# Fitting a nanobody to a TetR family regulator

A leucine on the face of a helix marked the site we are going to look at, offering a hydrophobic foothold among small alanine and glycine neighbours. It belonged to our target, a TetR family transcriptional regulator from Microbacteriaceae, and the binder was a nanobody of 112 residues. Every structure and binding change here was computed, not measured.

The target sequence: MEHSTPQKSEHRDESSARSRMVRAAARLLIDNGPSAITHRRVAEAAGVPVGSANYFFPTRKGLYAFAVEAAESLRLEAAQGLVAAVPPATRTPAETAHLLIQTWYAPHVGRDVVRARLEPMIDALHEPELRDIMSRSRPKLLQVLRELLEKSGFGGVTDVDLVALVLDGSLLYEHDLDETTVLESAEDSLSRLLRLVAGEPPRARE

The starting nanobody: EVQLVESGGGLVQAGGSLRLSCVASGITFSKIFMAWYRQPPGNERDWVATIISKFIFYADSVKGRFTVSRDNAKNTLYLQMNSLEPEDTATYYCWDPSYIIWGQGTLVTVSS

The two are predicted to dock like this:
């Protein structure tokens, strides 16, 4: 007759449910790309009712922007953790390029990086909310690249944004090259960039 | 569901050896960047060793004594600890920055 249900449980469950959806949406975007971001799949991955996903995010567009923001947070955490676990040392351009690739493309490295990273960047060209999200995260990510360059003996490379642009640009054309993997082509391009900006003079004429 | 479970800790005399394991589930192990950390009693967590793709790095305090390896078929990361010293006493954790998760830890106690 008078058995009551604790109200605190319901409130905590909503906060916990939203938190689980944050992690699930980011992981789905990273692992499966933008097409995986639906209310049903995010709710299923988070272990919450679909009604909760619809309640928190009434539109797919909003859910997608939220997934992108959560994925950028995971990317930053992964990049920071990676660099924290790399000791200072003098490294070659090739060694440094490899570590920069692992850092910049974290938490996913490989061919799936195009779907997970490039597609949201392209969507941001025409979506102000996505553009704002990426504009807020980029300075923090550039700081992580600067730390890795300094740790590797490339602290003299002050134009870290140029390094990041080469890394991002490598995503744009790599899937069109049948015989070159994304990582191999990016490593070669970045190694060449590091040689140039670290003081190897350009050839005068050929 | 992604989980990391450490095991292999225990009590050992100085100069002895232990091998720690970290078993990963729900992760594609061939793409895992992973690290070992340790937390001495009453102290902050310290970095021990890292495996990133083809690179392996060690903290100066463990170089030459500890070896990281992994078995992709078993989804397992190993830390072989030789020539153990009392200062190596700590709870040892594996960590995967690709998924931002920690294991539960395994206690290693090195007696004098």
């Amino acid at each position: 007759m008078e058995h009551s249900t604790p109200q605190k449980s319901e409130h905590r469950d909503e906060s916990s449910a939203r938190s689980r959806m944050v992690r699930a949406a980011a992981r789905l975007l990273i692992d499966n790309g933008p097409s995986a971001i639906t209310h049903r799949r995010v709710a299923e991955a988070a272990g919450v009712p679909v009604g909760s996903a619809n309640y928190f995010f009434p539109t797919r567009k909003g859910l997608y922007a939220f997934a992108v923001e959560a994925a950028e947070s995971l990317r930053l955490e992964a990049a920071q953790g990676l660099v924290a676990a790399v000791p200072p040392a003098t490294r070659t351009p090739a060694e440094t390029a490899h570590l920069l690739i692992q850092t910049w493309y974290a938490p996913h490295v490989g061919r799936d990086v195009v779907r997970a990273r490039l597609e949201p960047m392209i969507d941001a060209l025409h979506e102000p909310e996505l553009r704002d999200i990426m504009s807020r995260s980029r300075p923090k990510l550039l700081q992580v690249l600067r730390e890795l360059l300094e740790k590797s003996g490339f602290g003299g490379v002050t134009d870290v944004d140029l390094v990041a642009l080469v890394l991002d640009g490598s995503l744009l054309y790599e899937h069109d090259l049948d015989e070159t993997t994304v990582l191999e082509s990016a490593e070669d391009s970045l190694s060449r960039l590091l040689r140039l900006v670290a003081g190897e003079p350009p050839r005068a004429r050929e | 569901e992604v989980q990391l479970v450490e095991s292999g800790g225990g009590l050992v005399q100085a100069g002895g050896s232990l091998r720690l394991s970290c078993v990963a589930s729900g992760i594609t192990f061939s793409k895992i960047f992973m690290a070992w950390y340790r937390q001495p009693p009453g102290n902050e967590r310290d970095w021990v060793a890292t495996i990133i793709s083809k690179f392996i790095f060690y903290a100066d305090s463990v170089k030459g004594r500890f070896t990281v390896s992994r078995d992709n078929a078993k989804n397992t990361l190993y830390l072989q600890m030789n020539s153990l010293e009392p200062e190596d006493t700590a709870t040892y954790y594996c960590w995967d920055p690709s998924y931002i998760i920690w294991g539960q830890g395994t206690l290693v106690t090195v007696s004098s």

That leucine was target Leu82. All mutations were in the binder, and each variant was built on the best design up to that point, the parent sequence.

## Variant 1

We begin with Phe33→Thr, Thr50→Arg, Phe55→Val and Tyr99→Phe. On the target, Phe33 had touched Leu82, Thr50 had hydrogen-bonded to the Ala85 backbone, Phe55 had covered Glu95 and His98, and Tyr99 had leaned on Arg27.

Placed in the parent sequence, these mutations shifted predicted binding sharply for the worse. No reliable complex emerged. Arginine may have been too long for the space beside target Ala85, though it was not tested alone.

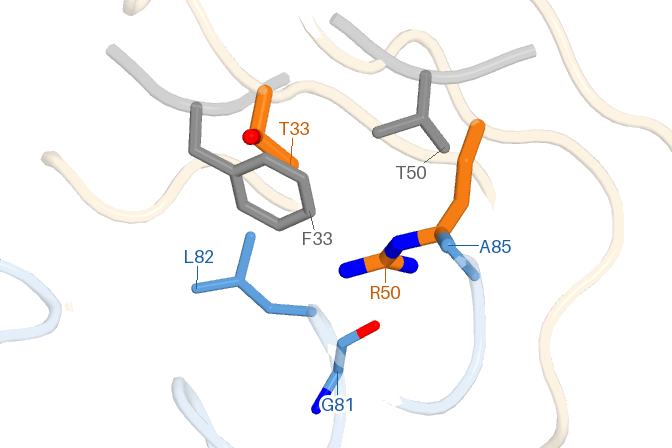
Thr50→Arg and Phe33→Thr, with old side chains in gray, new ones in orange, and target Gly81, Leu82 and Ala85 in blue. The close-ups each come from a single predicted structure, whose polar contacts are dashed; a bond that most other predictions lack is treated as absent in the text.

## Variant 2

Next came Phe33→Tyr and Ile52→Leu. Both old residues had rested on target Leu82, with Ile52 also reaching target Leu99 and Gln102.

Applied to the parent sequence, the pair was predicted to disfavor binding strongly. The nanobody could not be placed with confidence. One possibility was that tyrosine's hydroxyl found no partner in these nonpolar surroundings.

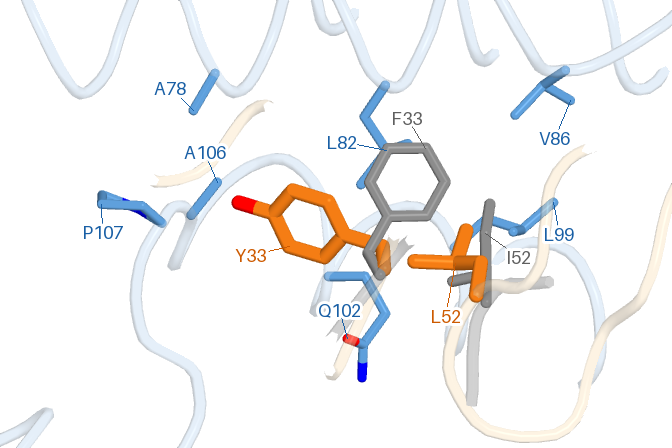
Phe33→Tyr and Ile52→Leu near target Leu82, Leu99 and Gln102.

## Variant 3

This variant combined Phe33→Leu, Phe55→Lys, Ser98→Ala and Ile100→Val. The phenylalanines had covered target Leu82, Glu95 and His98. In CDR3, the Ser98 backbone had hydrogen-bonded to target Arg27, and Ile100 had touched target Glu77 and Ala78.

In summary, the prediction was a large setback. Without a trustworthy structure, the cause stayed open.

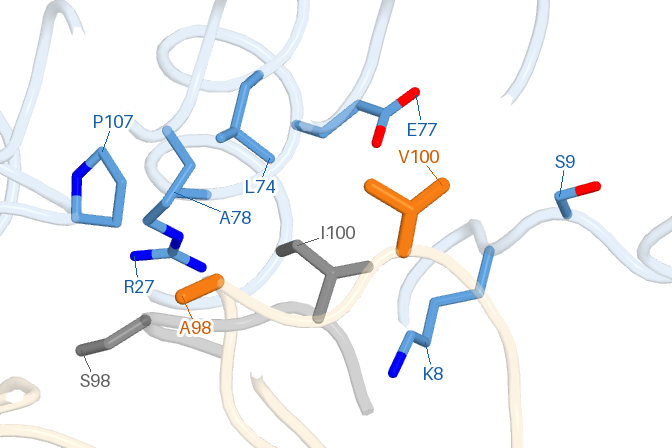
Ile100→Val and Ser98→Ala with target Arg27, Leu74, Glu77 and Ala78.

## Variant 4

Now consider Phe33→Tyr, Phe55→Leu, Phe57→Pro and Ile100→Tyr. Phe57 had lain against target Val86, Pro87 and Leu99, while the others had met target Leu82, Glu95, His98, Glu77 and Ala78.

The computed verdict was a heavy loss, and the binding geometry was uncertain. Proline may have distorted the CDR2 backbone, besides removing an aromatic face.

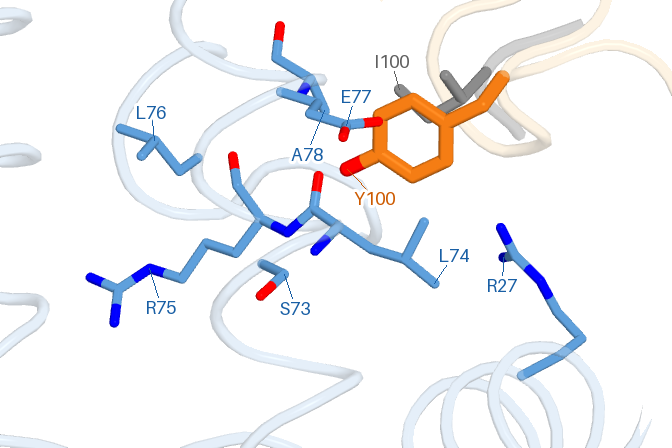
Ile100→Tyr, laid onto the earlier design's pose, beside target Leu74, Glu77 and Ala78.

## Variant 5

Here the mutations were Phe33→Trp, Ser53→Leu, Lys54→Leu and Pro97→Trp. Phe33 had sat on target Leu82, and Pro97 had only grazed target Ala78. Ser53 had hydrogen-bonded to target His98, which Lys54 also touched while forming a salt bridge with target Glu187.

Modelled binding deteriorated greatly versus the parent sequence. No dependable contacts could be read, but two tryptophans could plausibly have crowded the target helix.

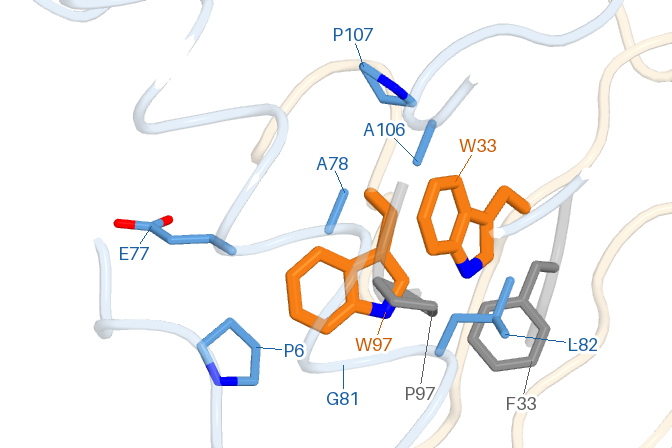
Phe33→Trp and Pro97→Trp around target Ala78, Gly81 and Leu82.

## Variant 6

Ile52→Val, Phe55→Gly and Phe57→Thr came with Ser98→Tyr. The old CDR2 residues had spanned a target patch including Leu82, Pro87, His98 and Leu99, and Ser98 had bonded to target Arg27.

In the parent sequence, this set moved expected binding steeply downward. The complex was left undefined, perhaps because CDR2 had given up so much hydrophobic surface.

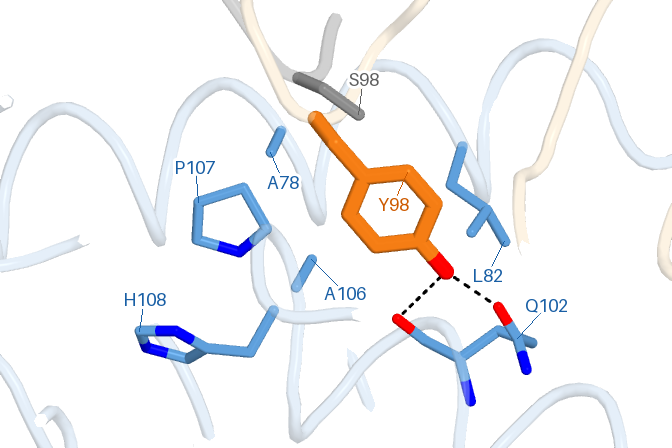
Ser98→Tyr with target Gln102, Ala106, Pro107 and His108.

## Variant 7

Then came Phe33→Leu, Ser53→Glu, Pro97→Gln and Ser98→Asn. Their predecessors had, respectively, touched target Leu82, hydrogen-bonded to target His98, brushed target Ala78 and bonded to target Arg27.

Applied together, the mutations were predicted to favor binding strongly, and all four entered the parent sequence.

Gln97 hydrogen-bonded to the target backbone at Ala78 and Gln102 and lay against target Ala78 and Leu82. Asn98 kept the bond to target Arg27, met target Pro107 and bonded to the backbone of target Val109. Leu33 stayed on target Leu82, which binder Ile52 left. Glu53 touched target His98 without a hydrogen bond, and binder Ile100 gained target Leu74. Closer engagement by CDR3 was the likely explanation, although no mutation was isolated.

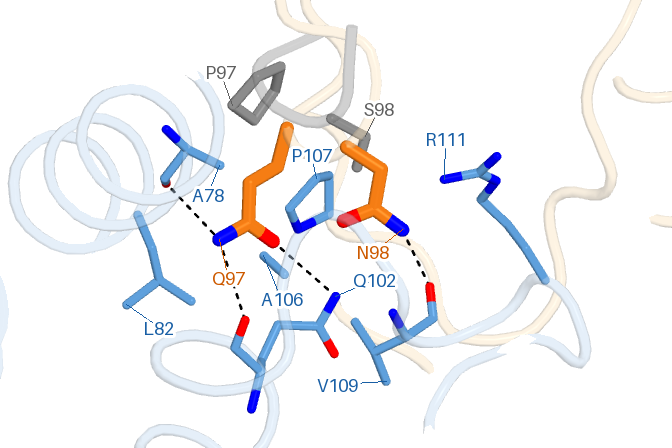
Pro97→Gln and Ser98→Asn among target Ala78, Leu82, Gln102, Pro107 and Val109.

## Variant 8

Ile52→Leu and Ile100→Val followed. In the new parent sequence, Ile52 had contacted target Gln102, and Ile100 target Leu74, Glu77 and Ala78.

The pair amounted to a predicted improvement, and both were carried forward. Each kept the same partners, while binder Gln97 added target Ala106. A subtly better fit was plausible, but the contacts explained little. Notice that both mutations had appeared earlier, in variants 2 and 3: a poor combination need not condemn its members.

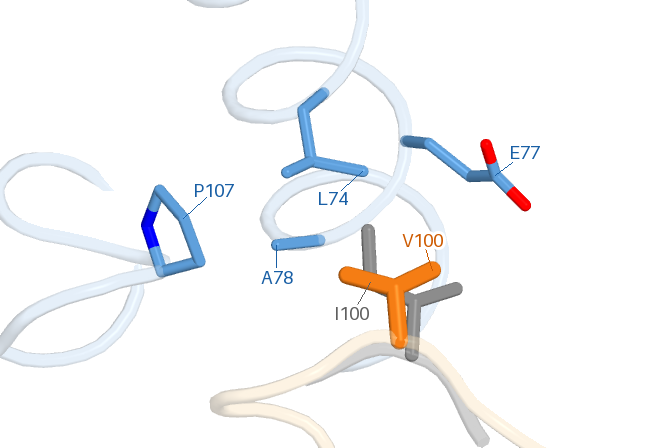
Ile100→Val beside target Leu74, Glu77, Ala78 and Pro107.

## Variant 9

We turn to Thr50→Ile and Phe55→Trp. Thr50 had hydrogen-bonded to the backbone of target Ala85, and Phe55 had rested across target Glu95, His98 and Leu99.

The verdict from the calculation was a large loss, with no convincing placement. Isoleucine lacked the hydroxyl for that bond, and tryptophan may have been too bulky; either could have been responsible.

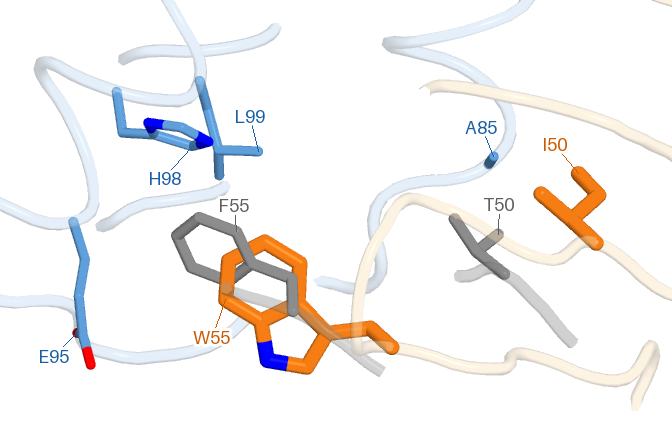
Phe55→Trp and Thr50→Ile with target Ala85, Glu95, His98 and Leu99.

## Variant 10

This variant paired Phe57→Trp with Asn98→Ser. Phe57 had touched target Val86, Pro87 and Arg91, while Asn98 by now touched only target Pro107.

Predicted binding held about steady, and the parent sequence was retained. Trp57 kept target Val86 and Pro87, and the backbones of binder Ser98 and Tyr99 bonded to target Arg111 and Arg27, respectively. However, binder Trp47 lost its hydrogen bond to target Ala85, and Gln97 left target Ala106. Gains and losses may have cancelled.

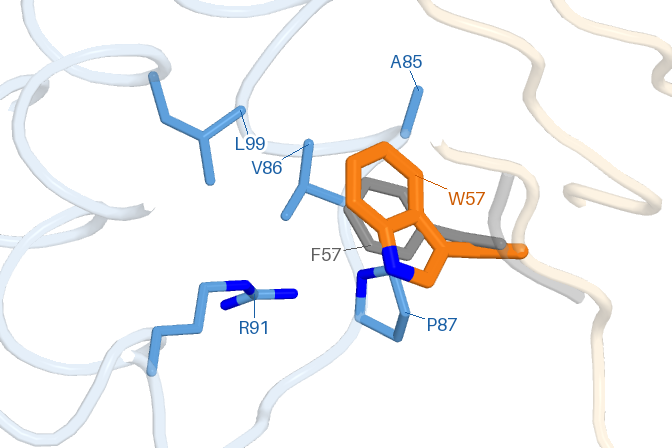
Phe57→Trp near target Val86, Pro87 and Arg91.

## Variant 11

Next were Phe57→Ile, Gln97→Tyr, Asn98→Asp and Tyr99→Trp. On the target, Phe57 had covered the Pro87 loop, Gln97 had bridged Ala78 and Gln102, Asn98 had met Pro107, and Tyr99 had met Arg27.

Introduced into the parent sequence, they gave a strongly unfavorable shift in computed binding. Tyr97 still bonded to target Gln102 but lost target Ala78, Ile57 retained only target Pro87, and Asp98 made merely glancing contacts. Binder Trp47, Leu52 and Phe55 also lost interactions. New ones, including a Trp99 backbone bond to target Arg23, apparently could not offset that loosening.

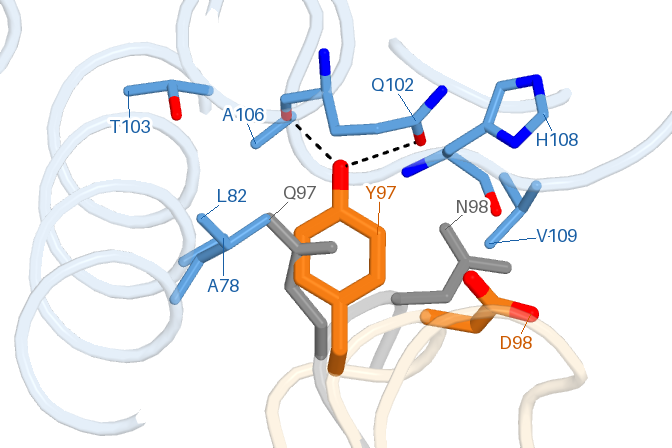
Gln97→Tyr and Asn98→Asp among target Leu82, Gln102, Ala106 and His108.

## Variant 12

Thr50→Tyr, Leu52→Ile, Phe55→Leu and Phe57→Asn all fell in CDR2. The old residues had engaged the target from Ala85 through the Pro87 loop to Gln102.

Applied to the parent sequence, they heavily disfavored binding in the model. No credible arrangement was found. Losing the threonine hydroxyl and both phenylalanine rings may have undone this side of the interface.

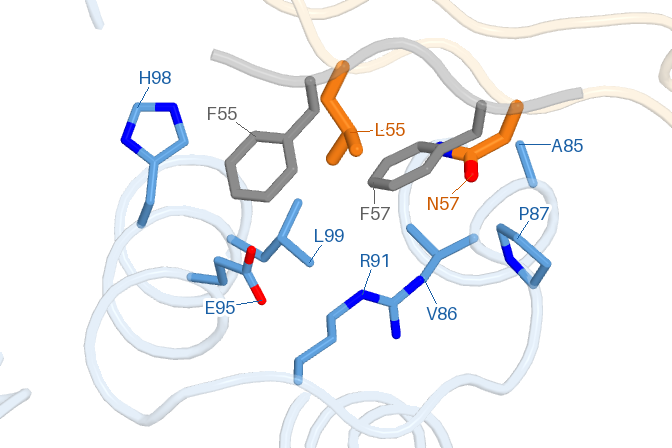
Phe57→Asn and Phe55→Leu with target Val86, Pro87, Glu95 and His98.

## Variant 13

Back in CDR3, we had Trp95→Leu and Gln97→Asp. Trp95 had lain over target Gly81, and Gln97 had linked the backbones of target Ala78 and Gln102.

The result, in short, was a major predicted setback. Leu95 found no lasting contact, Asp97 only touched target Ala78, and binder Trp47 lost its bond to target Ala85. Both replacements were probably too short, and a charged aspartate could not donate hydrogen bonds as glutamine could.

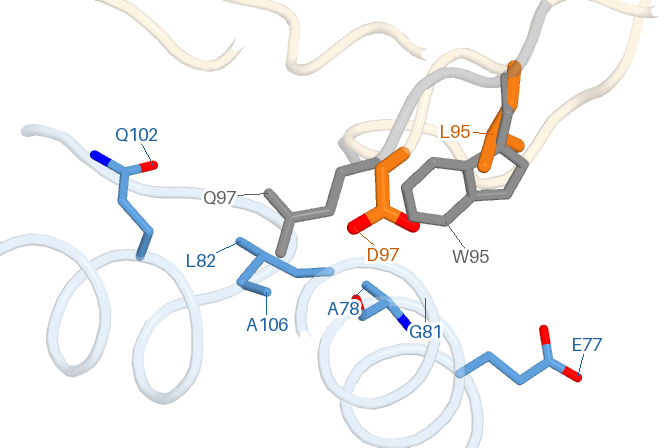
Gln97→Asp and Trp95→Leu near target Ala78, Gly81, Leu82 and Gln102.

## Variant 14

Now take Lys31→Asp, Phe55→Lys, Phe57→Trp and Gln97→Leu. On the target, Lys31 had skimmed Gln102 and Val109, Phe55 had covered Glu95, His98 and Leu99, Phe57 had met the Pro87 loop, and Gln97 had bridged Ala78 and Gln102.

The computed verdict was neutral, so the parent sequence stayed. Asp31 had no stable partner, Lys55 formed a salt bridge with target Glu95, and Trp57 touched target Pro87. Leu97 lost the hydrogen bonds but still lay against target Ala78 and Leu82. Added packing, by binder Trp95 on target Leu82 and binder Val100 on target Pro107, may have compensated.

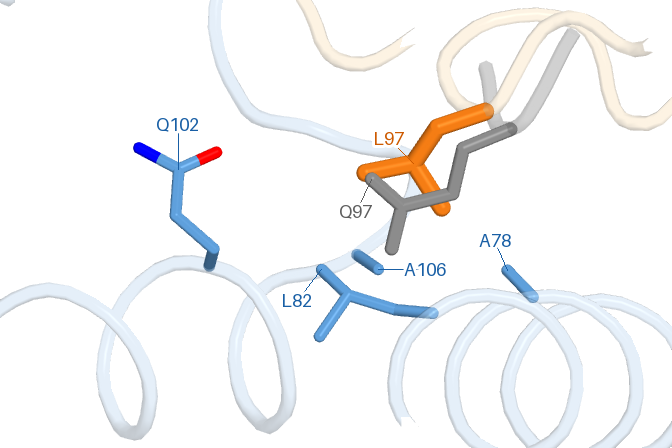
Gln97→Leu with target Ala78, Leu82, Gln102 and Ala106.

## Variant 15

Phe55→Lys and Asn98→Ser then appeared together. The ring had covered target Glu95, His98 and Leu99, and the asparagine had touched target Pro107.

Expected binding declined relative to the parent sequence. Lys55 again paired with target Glu95, and Ser98 bonded to target Arg111, but binder Leu52, Phe57 and Gln97 lost target Gln102, Val86 and Ala106, respectively. The new interactions seemingly did not repay the lost packing. Each mutation had occurred in a neutral variant, so context probably mattered.

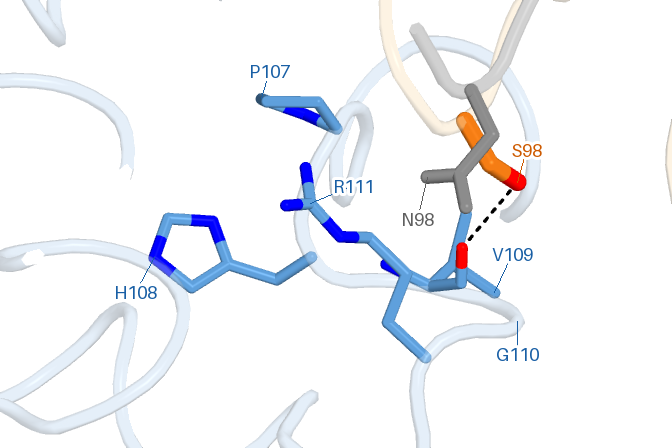
Asn98→Ser beside target Pro107, Val109 and Arg111.

## Variant 16

Here we had Leu33→Arg, Leu52→His, Trp95→Ala and Tyr99→Lys. The old side chains had rested on target Leu82, Gln102, Gly81 and Arg27, in that order.

Placed in the parent sequence, the mutations shifted predicted binding far downward. The structure was too uncertain to interpret, but positive charges beside a leucine and an arginine were likely mismatches.

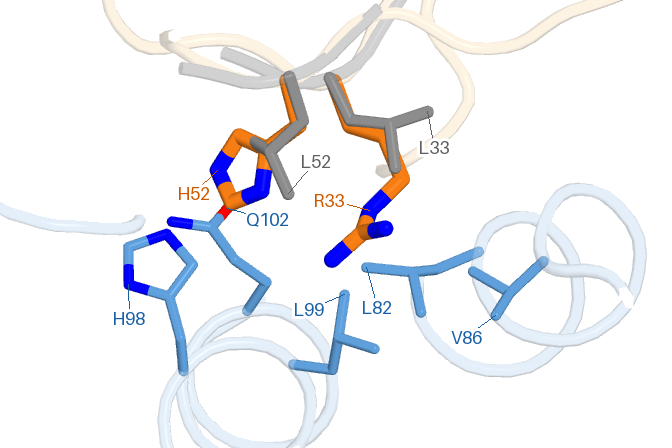
Leu33→Arg and Leu52→His, laid onto the earlier design's pose, near target Leu82, Leu99 and Gln102.

## Variant 17

Lys54→Asn was combined with Phe57→Arg. Lys54 no longer had a steady partner, whereas Phe57 had contacted target Val86, Pro87 and Arg91.

Applied to the parent sequence, the pair was expected to disfavor binding greatly, and no clear complex formed in the model. Arginine may have suited the nonpolar loop poorly and repelled target Arg91, though the mutation at 54 could also have contributed.

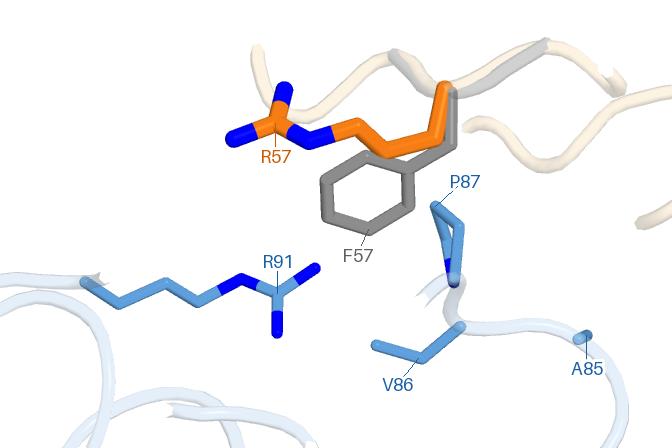
Phe57→Arg, laid onto the earlier design's pose, with target Val86, Pro87 and Arg91.

## What the predictions favored

The best design overall was variant 8, carrying Phe33→Leu, Ile52→Leu, Ser53→Glu, Pro97→Gln, Ser98→Asn and Ile100→Val. Its predicted binding was far better than that of the starting nanobody, and its interface was modelled with confidence.

Its sequence: EVQLVESGGGLVQAGGSLRLSCVASGITFSKILMAWYRQPPGNERDWVATILEKFIFYADSVKGRFTVSRDNAKNTLYLQMNSLEPEDTATYYCWDQNYVIWGQGTLVTVSS

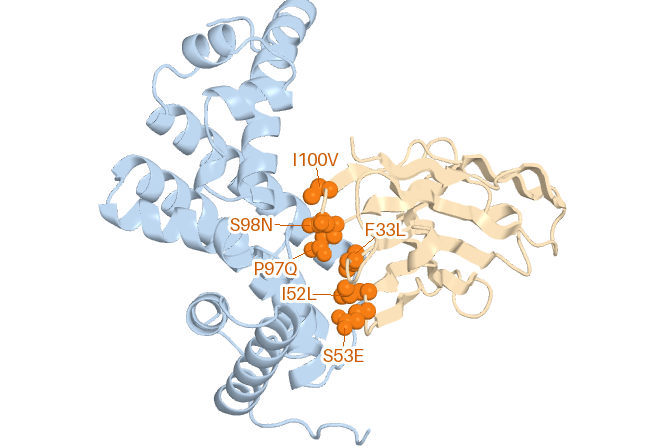
The whole final complex, with the target in pale blue, the binder in pale orange, and side chains that differ from the start as orange spheres.

So what did this target want? At the centre, the predictions favored leucine at binder 33 against target Leu82, and a broad tryptophan at 95 over target Gly81. Position 97 seemed to need an uncharged, medium-sized side chain reaching both target Ala78 and Leu82. Glutamine added hydrogen bonds to the target backbone, though leucine was tolerated in one combination.

On one flank, the favored design used binder Trp47 and Thr50 to bond to target Ala85, Leu52 to meet target Gln102, Phe55 to cover target Glu95, His98 and Leu99, and an aromatic ring at 57 against the target's Pro87 loop. On the other, it set binder Asn98 against target Pro107, Tyr99 against target Arg27, and a compact Val100 against target Leu74, Glu77 and Ala78.

The warnings were less certain, because mutations always came in groups. Still, the predictions went against every variant that replaced binder Thr50 or Trp95, removed the aromatic ring at 57, or put aspartate or a bulky aromatic at 97.